# Side-chain replacements in a minibinder against an XRE family regulator

The target is a bacterial XRE family transcriptional regulator.

Target sequence: MWGLGKKRTKLGKFLDKHGRTQQELAKAAGVNKETVSKACSDPDYSPTVKTLSKLMKALRKLDSNVKAEDFFDI

Starting binder sequence: ENVYEFLRRLRRRERKLARKVRDPDLLSIEELEAYMSYIDDIYDEFDRYIAKNRPGLSKEDRRQLFAVFDKFSLIRDRLEDVYKAKQ

Here is the predicted structure of the unmutated complex.
């Protein structure tokens, strides 16, 4: 089990906490799976504001108090 | 445009928008589409501003930009939910 999750971002850890897969988030947000995978593994990934809006809508359904800065840097 | 002027302009637009869409159930499908498109244009403006000015943005500047973004995104969420309910 060494190596699993060692590159997980704040978003990756958040999904683990809520028992949700990357595919489930991608479907809920209407973004492709590659985008979510990158957001969960690449700490340098910065979405466009349009993509950020879609992700935040889905993430707020898991925790209505989250903010964009909890997961991403501009 | 410095970040203070950008934020002031966007905050003013957010307050005006929030008043116009206070009750989204009263909006026509066409109005809902127009307001969502307006917010999408604002997102393009955000992306352009950040691309041009990122090196000069302090941590506090970035926090304030995210706060304004979150306000617009919450409005857009409400508009989209109403729009889908009317489909």
């Amino acid at each position: 089990m060494w190596g699993l999750g060692k590159k997980r971002t704040k978003l990756g850890k958040f999904l683990d906490k809520h028992g949700r897969t990357q595919q489930e988030l991608a479907k809920a947000a209407g973004v492709n799976k590659e985008t979510v995978s990158k957001a969960c593994s690449d700490p340098d990934y910065s979405p466009t504001v349009k993509t950020l809006s879609k992700l935040m809508k889905a993430l707020r359904k898991l925790d209505s108090n989250v903010k964009a800065e909890d997961f991403f840097d501009i | 445009e410095n970040v203070y002027e950008f934020l002031r302009r966007l905050r003013r637009r957010e307050r005006k928008l929030a008043r116009k869409v206070r009750d989204p159930d009263l909006l026509s499908i066409e109005e809902l589409e127009a307001y969502m498109s307006y917010i999408d244009d604002i997102y393009d403006e955000f992306d352009r501003y950040i691309a041009k000015n990122r090196p000069g943005l302090s941590k506090e500047d970035r926090r304030q930009l995210f706060a304004v973004f979150d306000k617009f995104s919450l409005i857009r969420d409400r508009l989209e939910d109403v729009y889908k309910a009317k489909q």

All structures and effects on binding described here come from computed models of the complex, not from measurements.

1. Is Asp47Val, in the binder's second helix, likely to harm binding? Prediction: yes, severely. In the starting design, Asp47 rests against target Thr48 and Val49 and hydrogen-bonds to the Val49 backbone. With valine, the binder has no reliable placement on the target. Val49 begins a target helix, where an exposed backbone NH probably needs an acceptor that valine cannot supply.

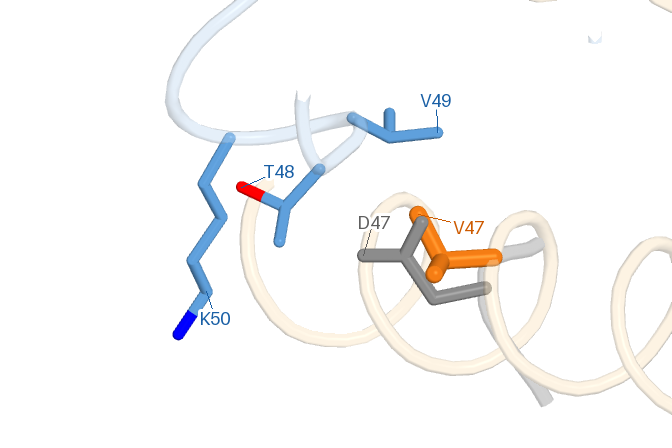
Asp47Val overlaid on the earlier pose near target Thr48, Val49 and Lys50, with the old side chain gray, the new one orange and target residues blue. In every panel, a dashed line is a polar contact in that particular model; the text goes by what most predictions agree on, which may be fewer bonds.

2. The budget covers only variants that improve binding. Does Asp47Ile qualify? Prediction: it doesn't; expected binding falls far below that of the starting design. Isoleucine is nonpolar, so it cannot reproduce aspartate's hydrogen bond to target Val49, and no convincing complex forms. Extra hydrocarbon apparently does not compensate.

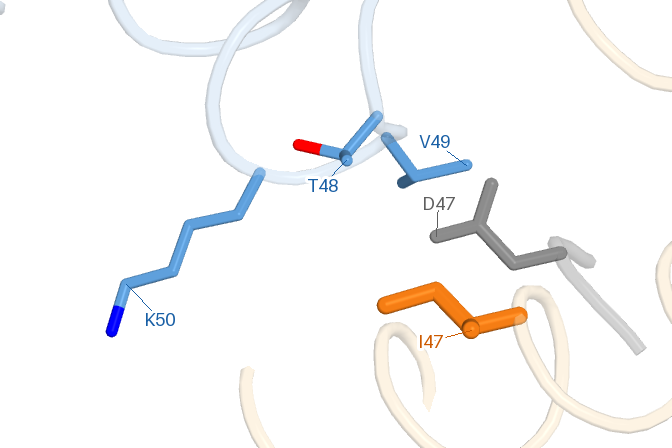
Asp47Ile beside target Thr48, Val49 and Lys50.

3. Would you expect Asp47Thr to destabilise the complex? Prediction: yes, it is likely destabilised. Threonine only grazes target Val49, losing the backbone bond and the Thr48 contact, although binder Arg63 now meets target Glu69. Its hydroxyl may suit this polar spot better than pure hydrocarbon, while remaining a poor substitute for a carboxylate.

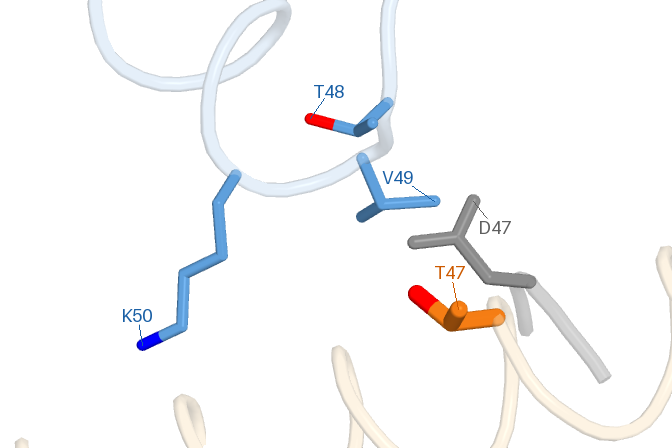
Asp47Thr beside target Thr48, Val49 and Lys50.

4. Is Leu10Met, in the binder's first helix, likely to harm binding? Prediction: yes, greatly. Neither side chain keeps contact with the target. Elsewhere, however, binder Phe69 loses target Ala68, and binder Ser73 and Asp77 lose their polar bonds to target Arg60. The flexible methionine may alter how the binder's helices pack, shifting the binding face indirectly.

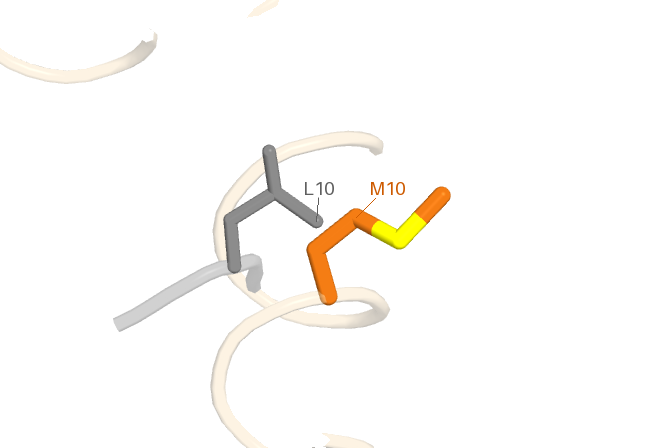
Leu10Met, with no target residue near enough to draw.

5. If only stronger binders are worth making, does Asp47Leu with Phe66Tyr and Arg76Gln qualify? Prediction: it doesn't; modelled binding drops sharply. In the binder's third helix, Phe66 nestles among target Leu52, Ala68, Glu69, Phe72, Asp73 and Ile74, while Arg76 merely brushes target Ser53. The variant finds no dependable binding position. Losing Asp47's backbone bond could be explanation enough, so the other replacements cannot be judged.

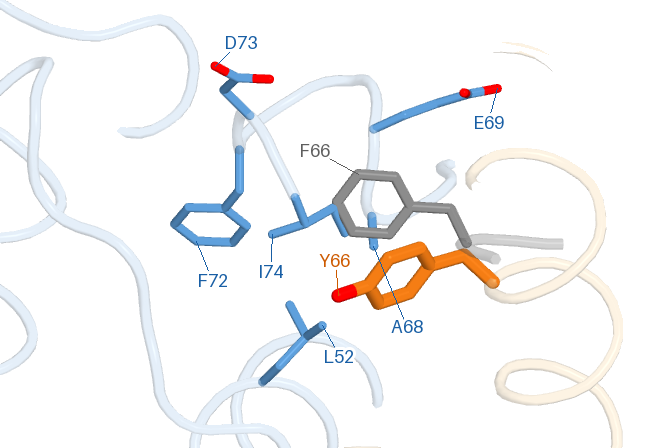
Phe66Tyr among target Leu52, Ala68, Glu69, Phe72, Asp73 and Ile74.

6. Would you expect Tyr43Lys, Phe46Tyr and Leu65Phe together to destabilise the complex? Prediction: yes, strongly. Binder Tyr43 lies across target Val49, Lys50 and Ser53, hydrogen-bonding to the serine; binder Phe46 touches Val49, and binder Leu65 skims target Ile74. After the replacements, the docking is uncertain. Placing lysine near target Lys50 may cause repulsion, but the effects are not separated.

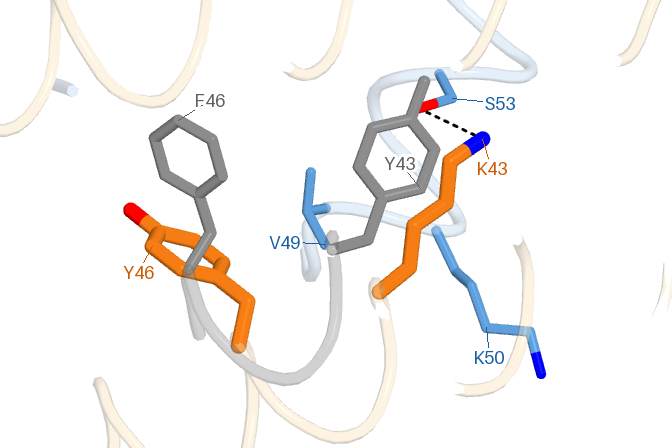
Tyr43Lys and Phe46Tyr near target Val49, Lys50 and Ser53.

7. Is Phe46Arg likely to be harmful to binding? Prediction: yes, very harmful. Phe46, in the binder's second helix, covers target Val49, whereas the arginine variant cannot be docked with confidence. A charged group is costly to shield from water, and valine offers it no partner, which probably explains the loss.

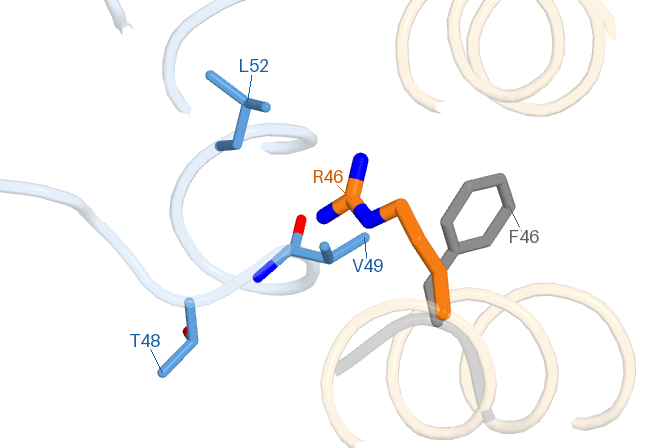
Phe46Arg overlaid on the earlier pose near target Thr48, Val49 and Leu52.

8. With funds only for improved binding, does Phe69Arg with Leu74Val and Asp81His qualify? Prediction: it doesn't; computed binding goes far down. Binder Phe69 sits among target Val49, Leu52, Ser53, Met56 and Ala68. Further along the third helix, Leu74 leans on target Arg60 and Asp81 pairs with target Lys57. The variant has no trustworthy pose. Arginine in a largely nonpolar pocket is a plausible cause, though any of the replacements may contribute.

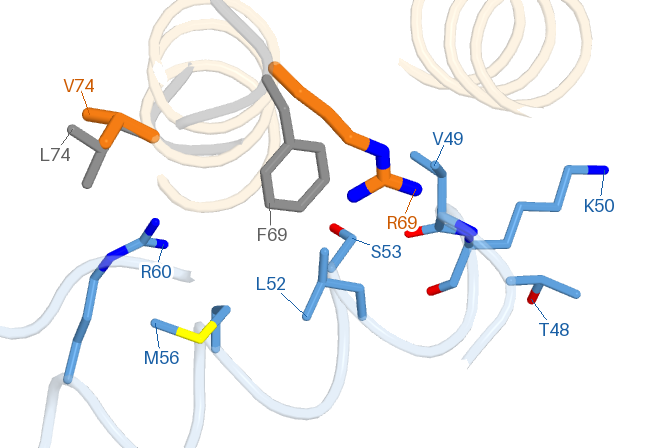
Phe69Arg and Leu74Val overlaid on the earlier pose, with target residues including Val49, Leu52, Met56 and Arg60.

9. Would you expect Asp47Met to destabilise the complex? Prediction: yes, by a wide margin. Aspartate's hold on target Thr48 and Val49 gives way to an ill-defined complex. Methionine is flexible and unbranched, yet fares like valine and isoleucine, suggesting that the missing carboxylate matters more than shape.

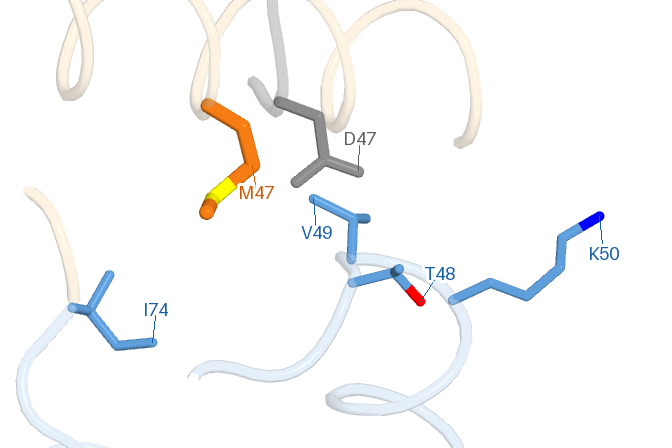
Asp47Met with target Thr48, Val49, Lys50 and Ile74.

10. Is Ile50Val, in the binder's second helix, likely to harm binding? Prediction: no, it is likely neutral. Both side chains touch target Ile74. Binder Phe46 now reaches Ile74 too, and binder Asp40 meets target Lys50. Valine seems to preserve enough nonpolar contact, but brings no advantage and is not kept.

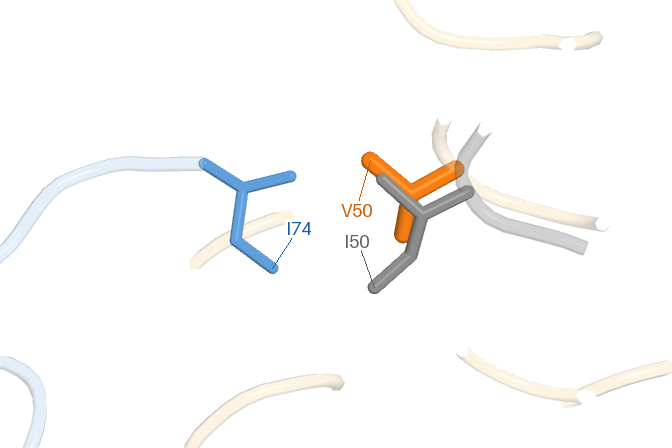
Ile50Val beside target Ile74.

11. Only a gain in binding justifies the expense. Does Arg62Leu qualify? Prediction: it doesn't; expected binding goes down. Arg62, in the binder's third helix, forms a salt bridge with target Asp73 and touches target Ile74. Leucine retains only the Ile74 contact, and the bridge from binder Asp70 to target Arg60 also disappears. This acidic end of the target appears to prefer a positive partner.

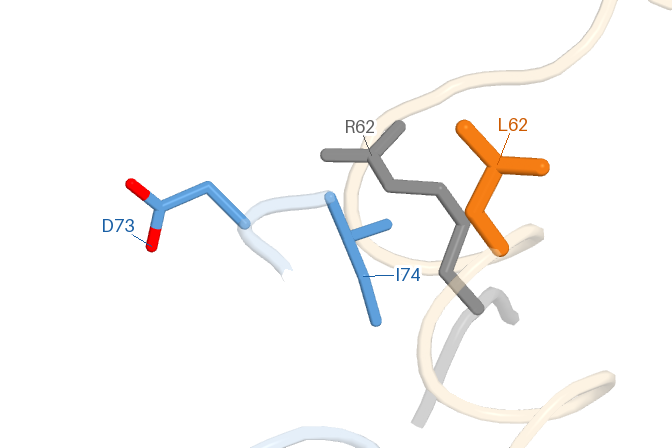
Arg62Leu beside target Asp73 and Ile74.

12. Would you expect Phe69Tyr to destabilise the complex? Prediction: yes, severely. Tyrosine still touches target Val49, Leu52, Ser53 and Ala68 and adds a hydrogen bond to the Ser53 backbone, but it loses target Met56. Fitting a hydroxyl into this mostly nonpolar pocket probably costs more than the new bond returns.

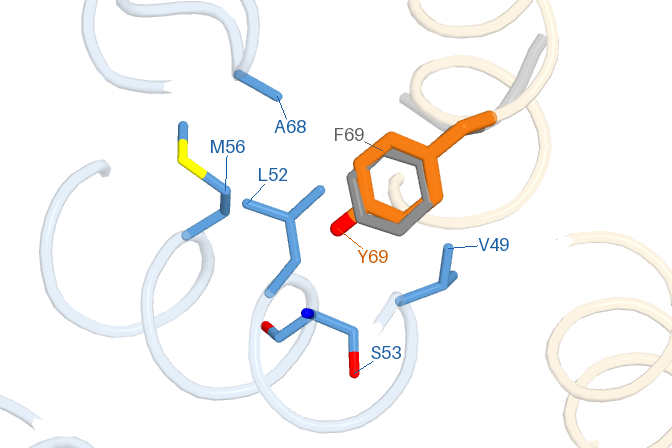
Phe69Tyr among target Val49, Leu52, Ser53, Met56 and Ala68.

13. Is Phe46Leu likely to be harmful to binding? Prediction: no, likely beneficial, and this variant becomes the best design so far. Leucine covers target Val49 as phenylalanine does, while binder Asp44 loses its salt bridge to target Lys50. These contacts do not explain the gain; a smaller nonpolar side chain may simply fit more comfortably.

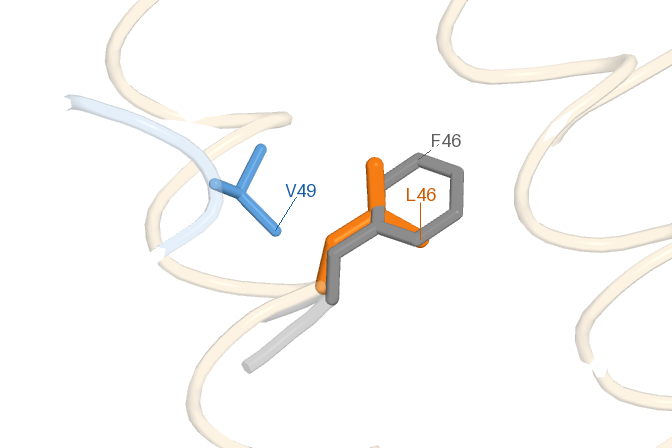
Phe46Leu beside target Val49.

14. On a budget reserved for better binding, does adding Tyr43Asn, Arg54Tyr and Phe69Leu qualify? Prediction: it doesn't; modelled binding is far weaker than with Phe46Leu alone. Beforehand, binder Tyr43 and Phe69 both cover target Val49 and Ser53, and binder Arg54 hydrogen-bonds to the backbone of target Ile74. Afterwards, no credible arrangement emerges. Removing the rings at 43 and 69 may leave gaps, but no single replacement can be blamed.

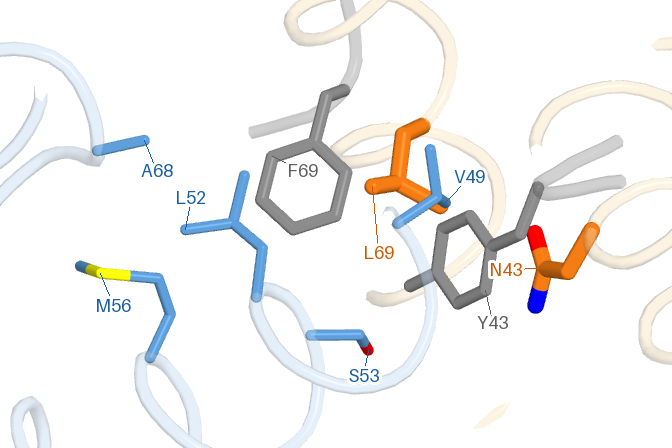
Phe69Leu and Tyr43Asn near target Val49, Leu52, Ser53, Met56 and Ala68.

15. Would you expect Arg62Lys to destabilise the complex of the Phe46Leu design? Prediction: no, it is likely stabilised, and the replacement is kept. Arginine's salt bridge to target Asp73 is exchanged for lysine's contact with target Ile74 and a hydrogen bond to its backbone. Binder Arg54 gives up its own bond to that backbone, and binder Tyr43 regains target Lys50. Unlike leucine, lysine keeps the positive charge, and may present it better to the target's chain end.

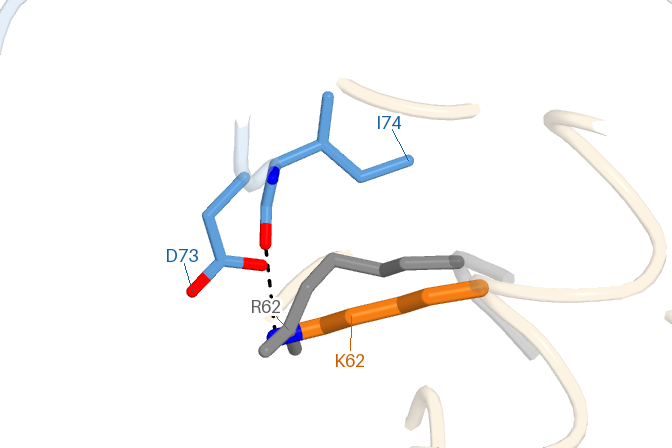
Arg62Lys beside target Asp73 and Ile74.

16. Is Lys84Asn, late in the binder's third helix, likely to harm binding? Prediction: no, likely neutral against the best design so far. Lys84 sits near the similarly charged target Lys57, while asparagine makes no lasting contact. Any repulsion relieved is probably weak, perhaps screened by water, and Lys84 stays.

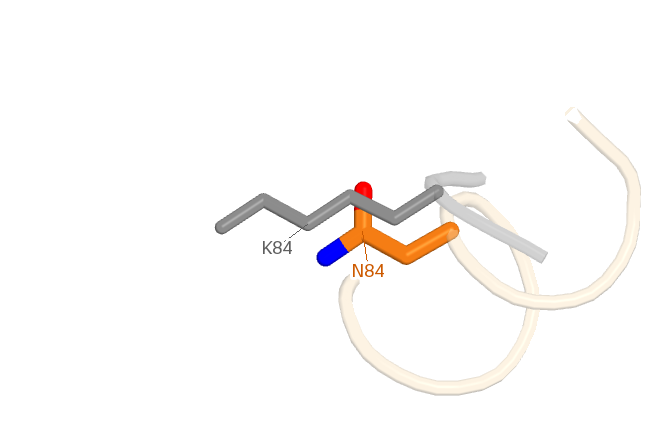
Lys84Asn, with no target residue near enough to draw.

17. I can afford only variants that bind better. Does Tyr43Phe qualify? Prediction: it doesn't; computed binding is flat, so tyrosine stays. The ring still covers target Val49, Lys50 and Ser53, but its hydrogen bond to Ser53 is gone. Binder Ser73 bonds to that serine instead, and binder Phe66 loses target Leu52. The ring seems to matter more than its hydroxyl.

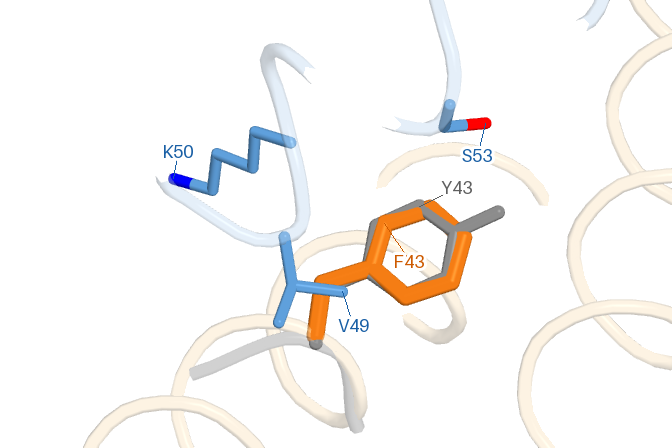
Tyr43Phe beside target Val49, Lys50 and Ser53.

18. Would you expect Val3Ala, Arg22Ala and Lys59Glu together to destabilise the complex? Prediction: no, it is likely stabilised, and all three join the best design so far. Binder positions 3 and 22, in the first helix, and 59, in the third, have no persistent target contact before or after. Binder Phe66 loses target Leu52, which does not explain a gain. An effect on the binder's fold or charge is possible, with no replacement individually credited.

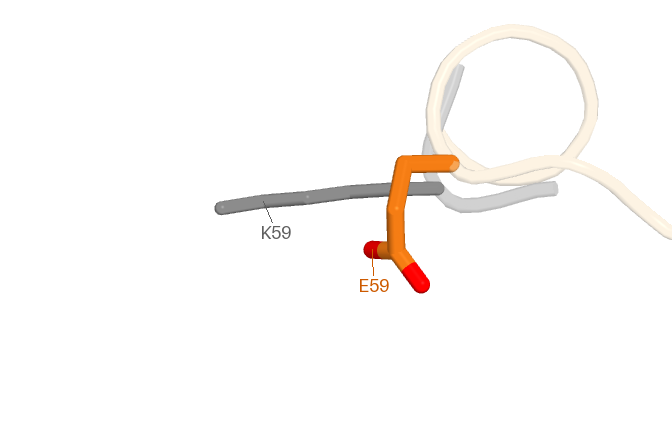
Lys59Glu, with no target residue near enough to draw.

19. Is adding Arg13Ala, Glu33Ala and Asp70Asn likely to harm binding? Prediction: no, likely neutral, and none is kept. Binder positions 13 and 33 remain outside the interface. At binder position 70, asparagine preserves the hydrogen bond to the backbone of target Ala68, loses the target Arg60 salt bridge and Lys67 contact, and gains a hydrogen bond to target Glu69. These changes may roughly cancel, although the alanines could contribute.

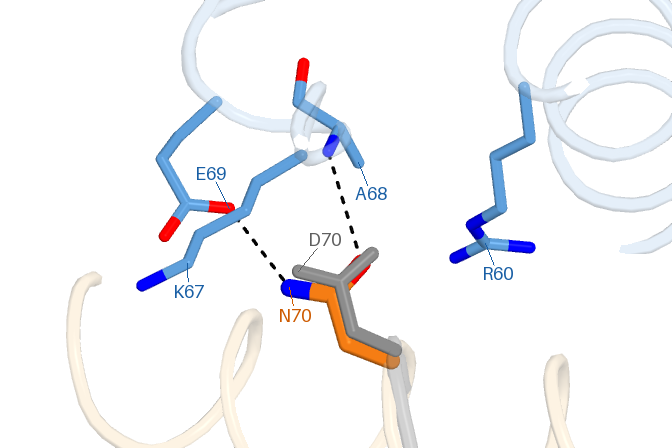
Asp70Asn near target Arg60, Lys67, Ala68 and Glu69.

The best design overall carries Val3Ala, Arg22Ala, Phe46Leu, Lys59Glu and Arg62Lys. It is predicted to bind far better than the starting design, with a confidently modelled interface.

Final binder sequence: ENAYEFLRRLRRRERKLARKVADPDLLSIEELEAYMSYIDDIYDELDRYIAKNRPGLSEEDKRQLFAVFDKFSLIRDRLEDVYKAKQ

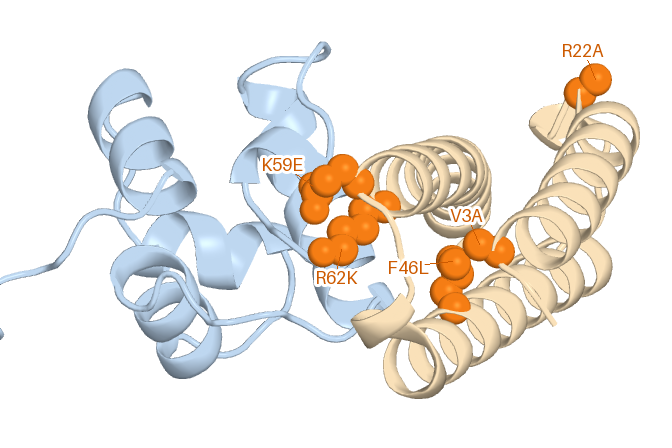
The whole final complex, with the target pale blue, the binder pale orange and side chains that differ from the start as orange spheres.

Against this target, the predictions favor a nonpolar centre edged with well-placed polar groups. Binder Phe69 occupies the pocket around target Leu52 and Met56, while an aromatic ring at binder position 43 and leucine at 46 cover target Val49. Binder Phe66 and either isoleucine or valine at 50 meet target Ile74. At the edges, the models favor aspartate at binder position 47 for the Val49 backbone and a positive side chain at 62, preferably lysine, for the target's chain end. Binder Asp70, Asp77, Glu80 and Asp81 pair with target Arg60 or Lys57, though none is tested alone.

The predictions argue against nonpolar residues or threonine at binder position 47, arginine at 46, tyrosine at 69 and leucine at 62. They also call for care away from the interface, where even the modest replacement Leu10Met is expected to weaken binding greatly.